Scientist: The target is the bacterial co-chaperonin GroES: MKLRPLGDRVVIKRVEAEETTKGGIILTASAKEKPQMAEVIAAGPGGVIDGHEVKMELKVGDKVLFSKYSGNEIKFEGEEFIILSQREILAVVEK

The starting antibody Fv is: VH: EVQLVESGGGLVQPGGSLRLSCAASGFSLSSIEIHWVRQAPGKGLEWVAATEVLFDTTTYADSVKGRFTISADTSKNTAYLQMNSLRAEDTAVYYCARERLTTPSGLAYWGQGTLVTVSS VL: DIQMTQSPSSLSASVGDRVTITCRASQSVKIFLAWYQQKPGKAPKLLIYSASNLQSGVPSRFSGSRSGTDFTLTISSLQPEDFATYYCQQDYPGGTFGQGTKVEIK

In silico complex, binder last:
Amino acid sequence: MKLRPLGDRVVIKRVEAEETTKGGIILTASAKEKPQMAEVIAAGPGGVIDGHEVKMELKVGDKVLFSKYSGNEIKFEGEEFIILSQREILAVVEK
Amino acid sequence: EVQLVESGGGLVQPGGSLRLSCAASGFSLSSIEIHWVRQAPGKGLEWVAATEVLFDTTTYADSVKGRFTISADTSKNTAYLQMNSLRAEDTAVYYCARERLTTPSGLAYWGQGTLVTVSS
Amino acid sequence: DIQMTQSPSSLSASVGDRVTITCRASQSVKIFLAWYQQKPGKAPKLLIYSASNLQSGVPSRFSGSRSGTDFTLTISSLQPEDFATYYCQQDYPGGTFGQGTKVEIK
Repeated sequence: MKLRPLGDRVVIKRVEAEETTKGGIILTASAKEKPQMAEVIAAGPGGVIDGHEVKMELKVGDKVLFSKYSGNEIKFEGEEFIILSQREILAVVEK
Repeated sequence: EVQLVESGGGLVQPGGSLRLSCAASGFSLSSIEIHWVRQAPGKGLEWVAATEVLFDTTTYADSVKGRFTISADTSKNTAYLQMNSLRAEDTAVYYCARERLTTPSGLAYWGQGTLVTVSS
Repeated sequence: DIQMTQSPSSLSASVGDRVTITCRASQSVKIFLAWYQQKPGKAPKLLIYSASNLQSGVPSRFSGSRSGTDFTLTISSLQPEDFATYYCQQDYPGGTFGQGTKVEIK
């Protein structure tokens, strides 16, 4: 079985960053944002959300930054995932 | 399995310096917060500092700011706490601890602790 | 820094008793509060994360709740292994601990 998010939601899983970048990824953020890195495992189709058309711009395999304090924890088949809205994703990390 | 092992504690004179190490295994330091928490003999827990390597962020308790420096060496999978200008009130068992992988907060994994004694 | 006021400082109880420990934050920490158990000579053990979620491997007699800035740890039926010191800790932001509550045998 697998999770299929609805609307503008994505399922993400935290990942280890590569050690190739000294100094890491720098964001101007308050302590309450505390960014984290994850990989998109599943993405919803988008659609009309709160009266507005929302295009899903995230795809499976994307590396993303999100706030540590956002999203909801899901345990599924012995693994832990996070489900959150695309709006809560801070950035996609591109190569 | 996740393990944390502290080392480097000992006896030091006031005004001296000491560096604590936290060797991590079973996970990579490169994407997780590592915290230092101390406990003076017979007293409660006091949070000291945290680091997150990916974003190069460090935070400190007011009581140690300017005197302590938290860092990590990802090639050795080891975090450090450099303690300078030590005072008697810094005498404590020092633990390193790791946050929960997902959200939200909580220090799910702890080392055994290392004793620092600051005395003349 | 956010202050965490924990009460009581200590309590005496018998096996089977219902025990309640409270922790109040000086400002909102939302749900980002954890509870720990510590026995003498040991590192703390995480019991509750995000105010009310039970950490894996922790017995279901432990529970946590939140009302605004007031947080409660409850042990529904105290067991012999539960005599220990308990701490709350906020993580929104920082890592401030309460002063601890020692639960002793009556």

Where does it sit?

Colleague: On a charged patch of GroES that includes Arg14, Glu16, Lys34, Lys68, Glu73 and Glu80, with nonpolar surface at Ile25, Pro35, Leu65 and Tyr69. Numbering runs sequentially along each chain. Every structure and binding effect here is computed, and none is measured.

Scientist: How does VL Tyr92Pro stack up against the starting design?

Colleague: It is predicted to fall behind. This CDR-L3 tyrosine packs against target Lys32 and Tyr69, and the variant has no reliable pose. Proline may cost both aromatic packing and loop flexibility.

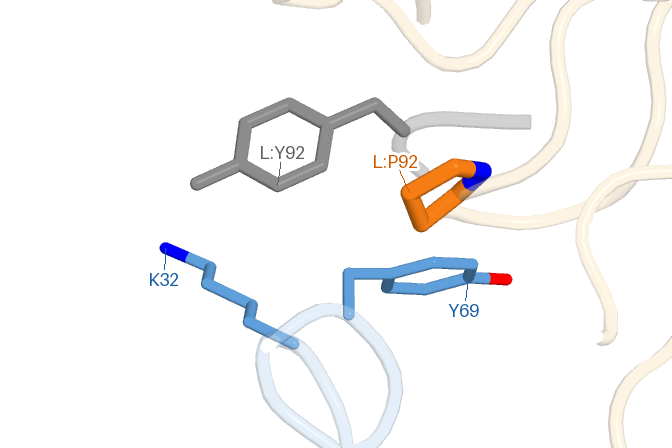
VL Tyr92Pro near target Lys32 and Tyr69, with the old side chain gray, the new one orange and target residues blue. The close-ups each come from a single predicted structure, whose polar contacts are dashed; only those that persist from model to model count as bonds in the text.

Scientist: Does VH Glu33Ile leave affinity intact?

Colleague: No, predicted affinity drops. The CDR-H1 glutamate forms salt bridges with target Lys34 and Lys68. The variant cannot be placed with confidence, plausibly because isoleucine offers those lysines no countercharge.

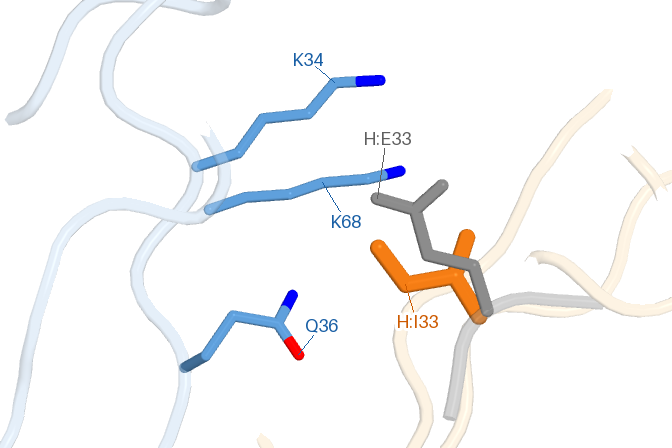
VH Glu33Ile, laid onto the earlier pose, near target Lys34, Gln36 and Lys68.

Scientist: What does VH Leu101Phe do to the interaction?

Colleague: It tightens the modelled interaction, so this becomes the current lead. In CDR-H3, leucine packs on target Arg14 and hydrogen-bonds to it through the backbone. Phenylalanine keeps both and also reaches Val15 and Glu16. That broader coverage probably outweighs losses elsewhere, including the salt bridge from VH Arg100 to target Glu73.

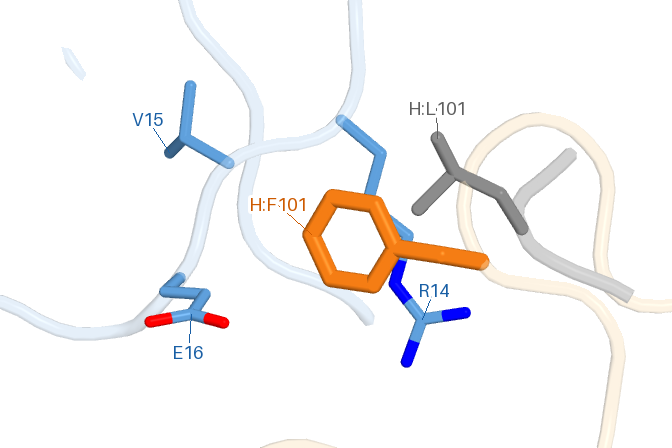
VH Leu101Phe beside target Arg14, Val15 and Glu16.

Scientist: Does VH Phe101Trp/Thr102Tyr hurt binding?

Colleague: Yes, it is predicted to. The lead has Phe101 against target Arg14 through Glu16, and Thr102 hydrogen-bonded to target Glu80. No dependable pose emerges with the larger rings. Crowding is possible, but neither swap can be singled out.

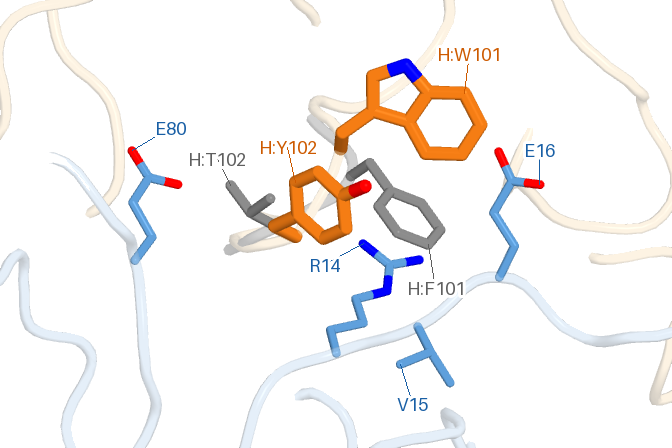
VH Phe101Trp/Thr102Tyr with target Arg14, Val15, Glu16 and Glu80.

Scientist: Is VH Phe101Val a downgrade from the current lead?

Colleague: Yes, a predicted downgrade, again without a trustworthy pose. Short, branched valine presumably cannot span the target's Arg14 to Glu16 stretch as phenylalanine does.

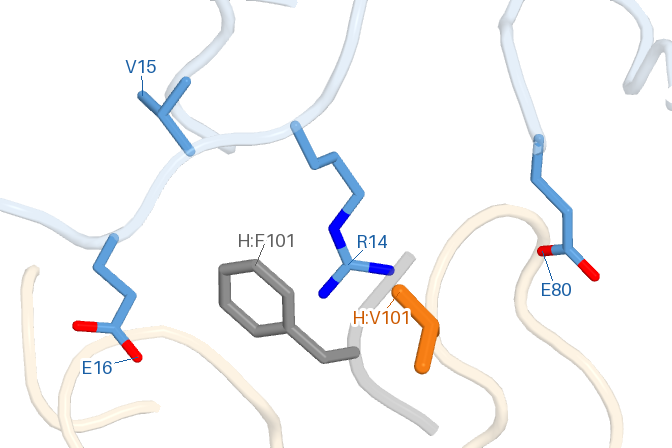
VH Phe101Val with target Arg14, Val15, Glu16 and Glu80.

Scientist: How does VH Pro104Ala compare?

Colleague: It comes out ahead in the prediction and takes over as the current lead. The CDR-H3 proline packs on target Arg14 and Lys68, with a backbone hydrogen bond to Lys68. Alanine packs on Lys68 and Tyr69, and its backbone bonds to Glu73. Unlike proline, it has an amide hydrogen to donate, which may explain the gain. Target Glu73 also picks up VL Ser50 while losing hydrogen bonds from VH Thr103 and VL Tyr49.

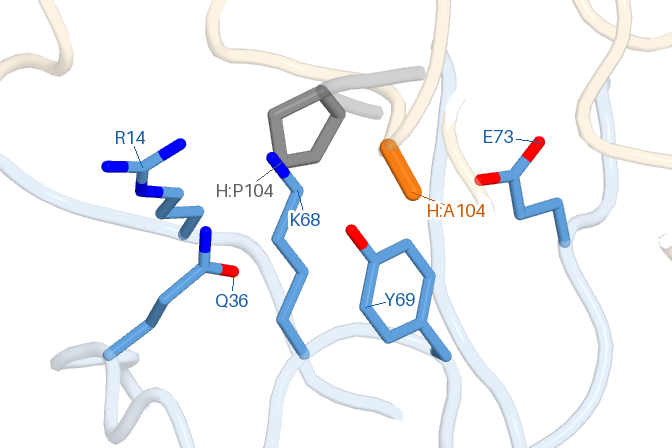
VH Pro104Ala among target Arg14, Gln36, Lys68, Tyr69 and Glu73.

Scientist: Does affinity survive VH Glu52Pro/VL Tyr49Asp?

Colleague: No, computed affinity falls sharply. VH 52, in CDR-H2, has no stable target contact either way. The VL framework tyrosine packs on and hydrogen-bonds to target Glu80, whereas aspartate makes no lasting contact and could be repelled. The pose shifts, and VH Glu33 loses target Lys68. Proline may also distort its loop, so either swap could contribute.

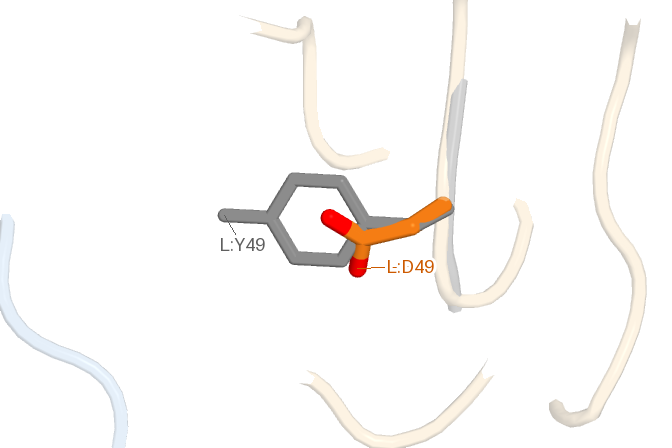
VL Tyr49Asp, with the old binder laid onto the new pose and no target residue close enough to draw.

Scientist: What is the effect of VH Ile32Tyr?

Colleague: It loosens the predicted interaction. The CDR-H1 isoleucine only grazes target Arg14 and Glu16, while tyrosine packs on Glu16 and hydrogen-bonds to it. VH Ala104 loses its packing on target Tyr69, but the contacts don't clearly explain the decline.

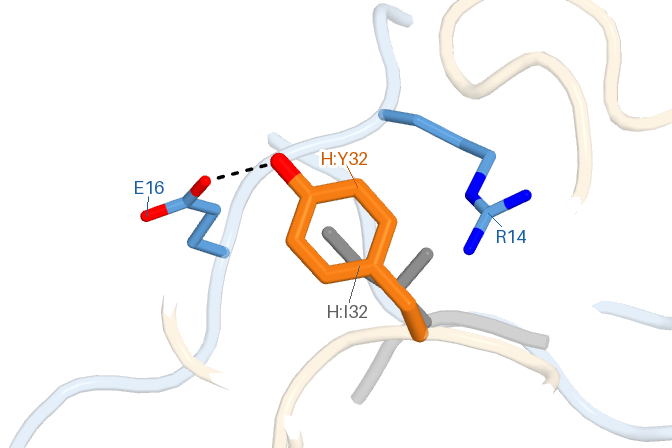
VH Ile32Tyr beside target Arg14 and Glu16.

Scientist: Does VH Glu52Gly/Thr103Val harm binding?

Colleague: Yes, severely, in the model. Position 52 again holds no steady contact. Thr103 in CDR-H3 rests against target Glu73, but valine lands on Pro35 and Met37, with a backbone hydrogen bond to Gln36. Those contacts belong to a different pose, and we cannot tell which swap causes the move.

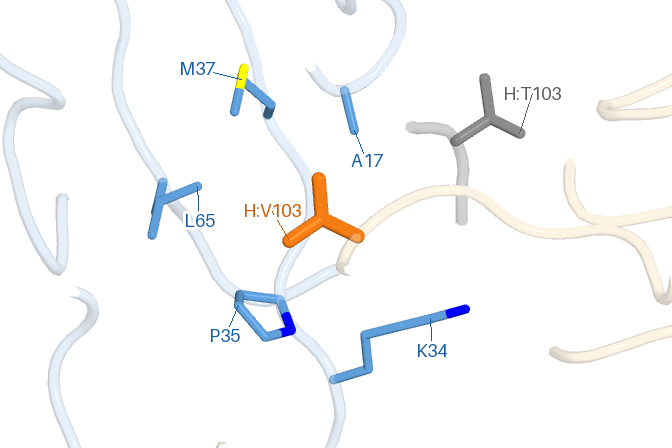
VH Thr103Val, with the old binder laid onto the new pose, near target Ala17, Lys34, Pro35, Met37 and Leu65.

Scientist: Should VL Tyr49Asn count as a step down?

Colleague: Yes, a large predicted one. Asparagine loses tyrosine's packing and hydrogen bond with target Glu80. The pose shifts, and VH Ser31 and Phe101 lose contacts with target Arg14. Since this lone, neutral swap is so costly, the earlier aspartate result needn't depend on repulsion. Tyrosine's ring and reach seem to steady the whole arrangement.

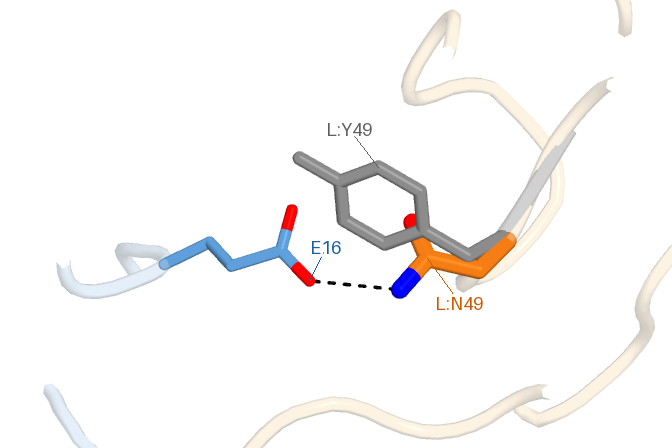
VL Tyr49Asn, with the old binder laid onto the new pose and target Glu16 drawn.

Scientist: Where does VH Ala104Tyr/VL Phe32Asn stand against the current lead?

Colleague: Far behind on predicted binding. Tyrosine at VH 104 packs on target Glu73 and Ile82, giving up alanine's packing on Lys68 and Tyr69 and its backbone bond to Glu73. In CDR-L1, asparagine only brushes target Tyr69, where phenylalanine packs against it. Both swaps withdraw support from Tyr69, a likely cause, though their shares are unknown.

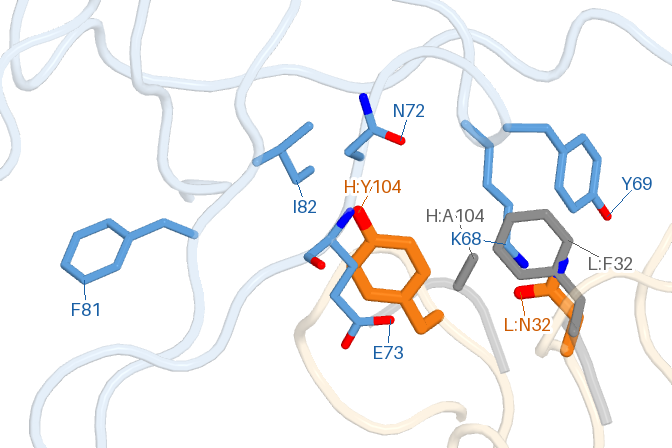
VH Ala104Tyr/VL Phe32Asn around target Lys68, Tyr69, Asn72, Glu73, Phe81 and Ile82.

Scientist: Is affinity preserved with VH Ile32Ala/Phe101Glu?

Colleague: No, it is expected to drop steeply. Ile32's light touch on target Arg14 and Glu16 disappears, as does Phe101's hold on Arg14 through Glu16, and the pose shifts. Glutamate might seem a partner for Arg14, yet it forms no stable contact. Losing the ring is a plausible cause, though alanine may contribute.

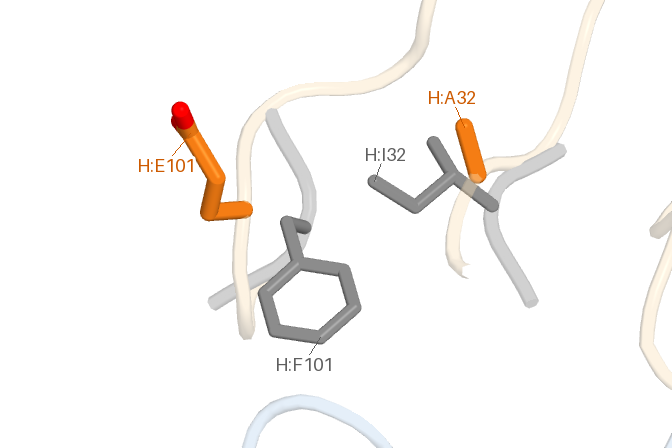
VH Ile32Ala/Phe101Glu, with the old binder laid onto the new pose and no target residue near enough to show.

Scientist: What does VH Leu54Tyr/VL Phe32Tyr do to the interaction?

Colleague: It strengthens predicted binding, making this the current lead. In CDR-H2, leucine packs on target Ala17 and Lys22. Tyrosine keeps those, adds Ile25, and hydrogen-bonds to the backbone of Glu18, Thr21 and Lys22 and to Thr21's side chain. VL 32 packs on target Tyr69 with either ring, while VH Glu33 loses its bridge to target Lys34. The new bonds suggest VH Tyr54 matters more, but neither swap is tested alone.

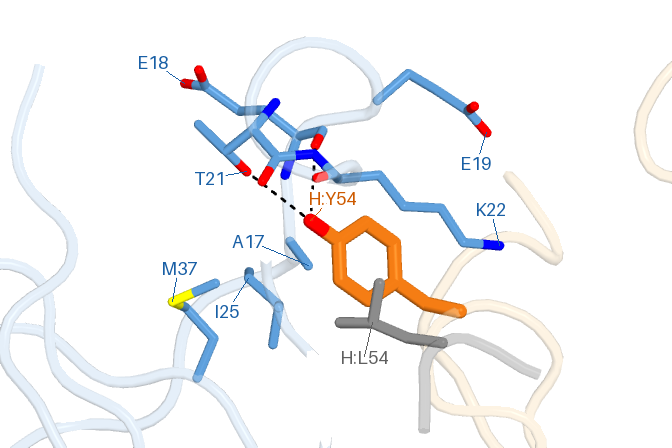
VH Leu54Tyr with target Ala17, Glu18, Glu19, Thr21, Lys22, Ile25 and Met37.

Scientist: Does VH Phe55Tyr hurt?

Colleague: Yes, modelled binding weakens. This CDR-H2 phenylalanine packs on target Ile25, Pro35, Gln36 and Leu65. Tyrosine loses Leu65 and gains no hydrogen bond, so its hydroxyl probably suits this mostly nonpolar spot poorly. VH Glu33 regains target Lys34, but that doesn't compensate.

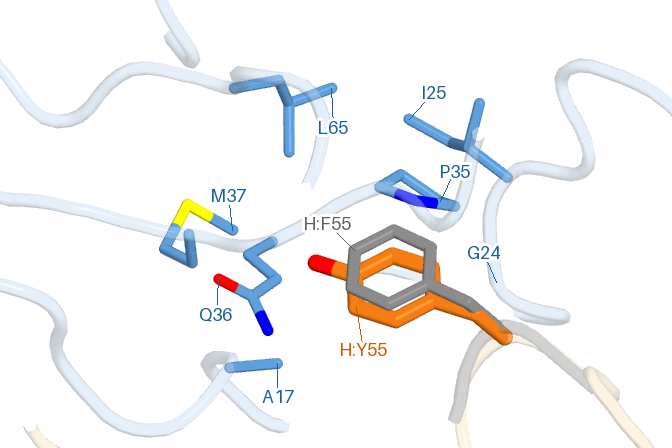
VH Phe55Tyr among target Ala17, Gly24, Ile25, Pro35, Gln36, Met37 and Leu65.

Scientist: Would you call VH Phe55Leu a downgrade?

Colleague: Yes, a major one by prediction. Leucine packs on target Lys34 and Pro35, giving up Ile25, Gln36 and Leu65. VL Asp91 also loses its salt bridge to target Lys68. Being hydrophobic is apparently not enough here without the ring's size and shape.

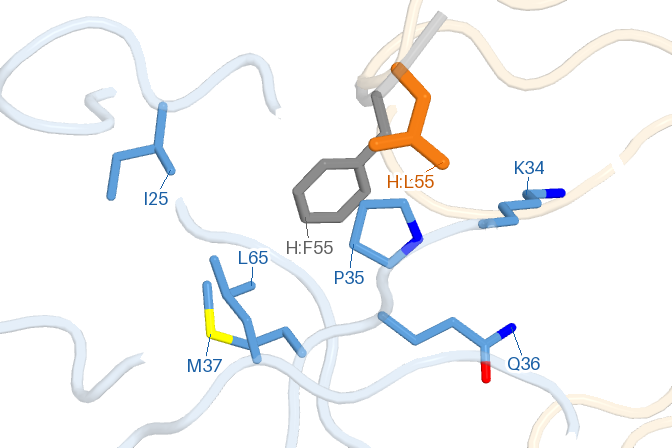
VH Phe55Leu among target Ile25, Lys34, Pro35, Gln36, Met37 and Leu65.

Scientist: Which design is best overall?

Colleague: The one carrying VH Leu54Tyr/Leu101Phe/Pro104Ala and VL Phe32Tyr. It is predicted to bind far better than the start, with moderate confidence in its interface.

Its sequence is: VH: EVQLVESGGGLVQPGGSLRLSCAASGFSLSSIEIHWVRQAPGKGLEWVAATEVYFDTTTYADSVKGRFTISADTSKNTAYLQMNSLRAEDTAVYYCARERFTTASGLAYWGQGTLVTVSS VL: DIQMTQSPSSLSASVGDRVTITCRASQSVKIYLAWYQQKPGKAPKLLIYSASNLQSGVPSRFSGSRSGTDFTLTISSLQPEDFATYYCQQDYPGGTFGQGTKVEIK

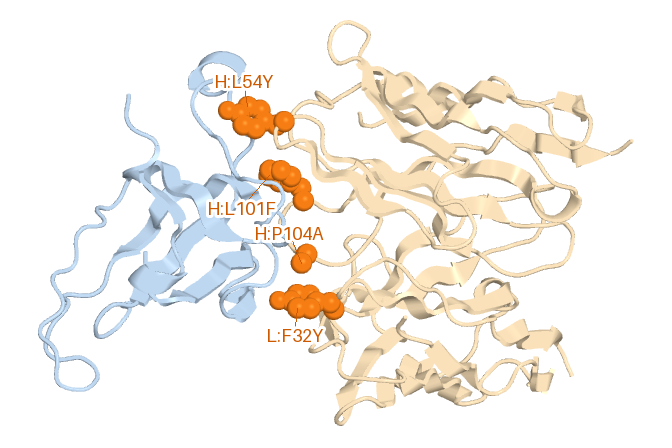
The final complex, with the target pale blue, the binder pale orange and side chains that differ from the start as orange spheres.

Scientist: So what does this target want from a binder?

Colleague: The predictions favor well-fitted aromatic rings. Phenylalanine suits VH 101, over target Arg14 through Glu16, and VH 55, against target Ile25, Pro35 and Leu65. Tyrosine suits VL 49 at target Glu80 and probably VH 54, where it bonds to the backbone around target Thr21. Around target Tyr69, they favor rings at VL 32 and 92 and a small residue with a free backbone amide at VH 104. The acids VH Glu33, VH Glu99 and VL Asp91 pair with target Lys68 and Arg14.

They disfavor shrinking those rings, removing the charge at VH 33, or putting tyrosine at VH 55 or VH 32. Variants that displace the pose fare especially badly, and an added contact need not improve predicted binding.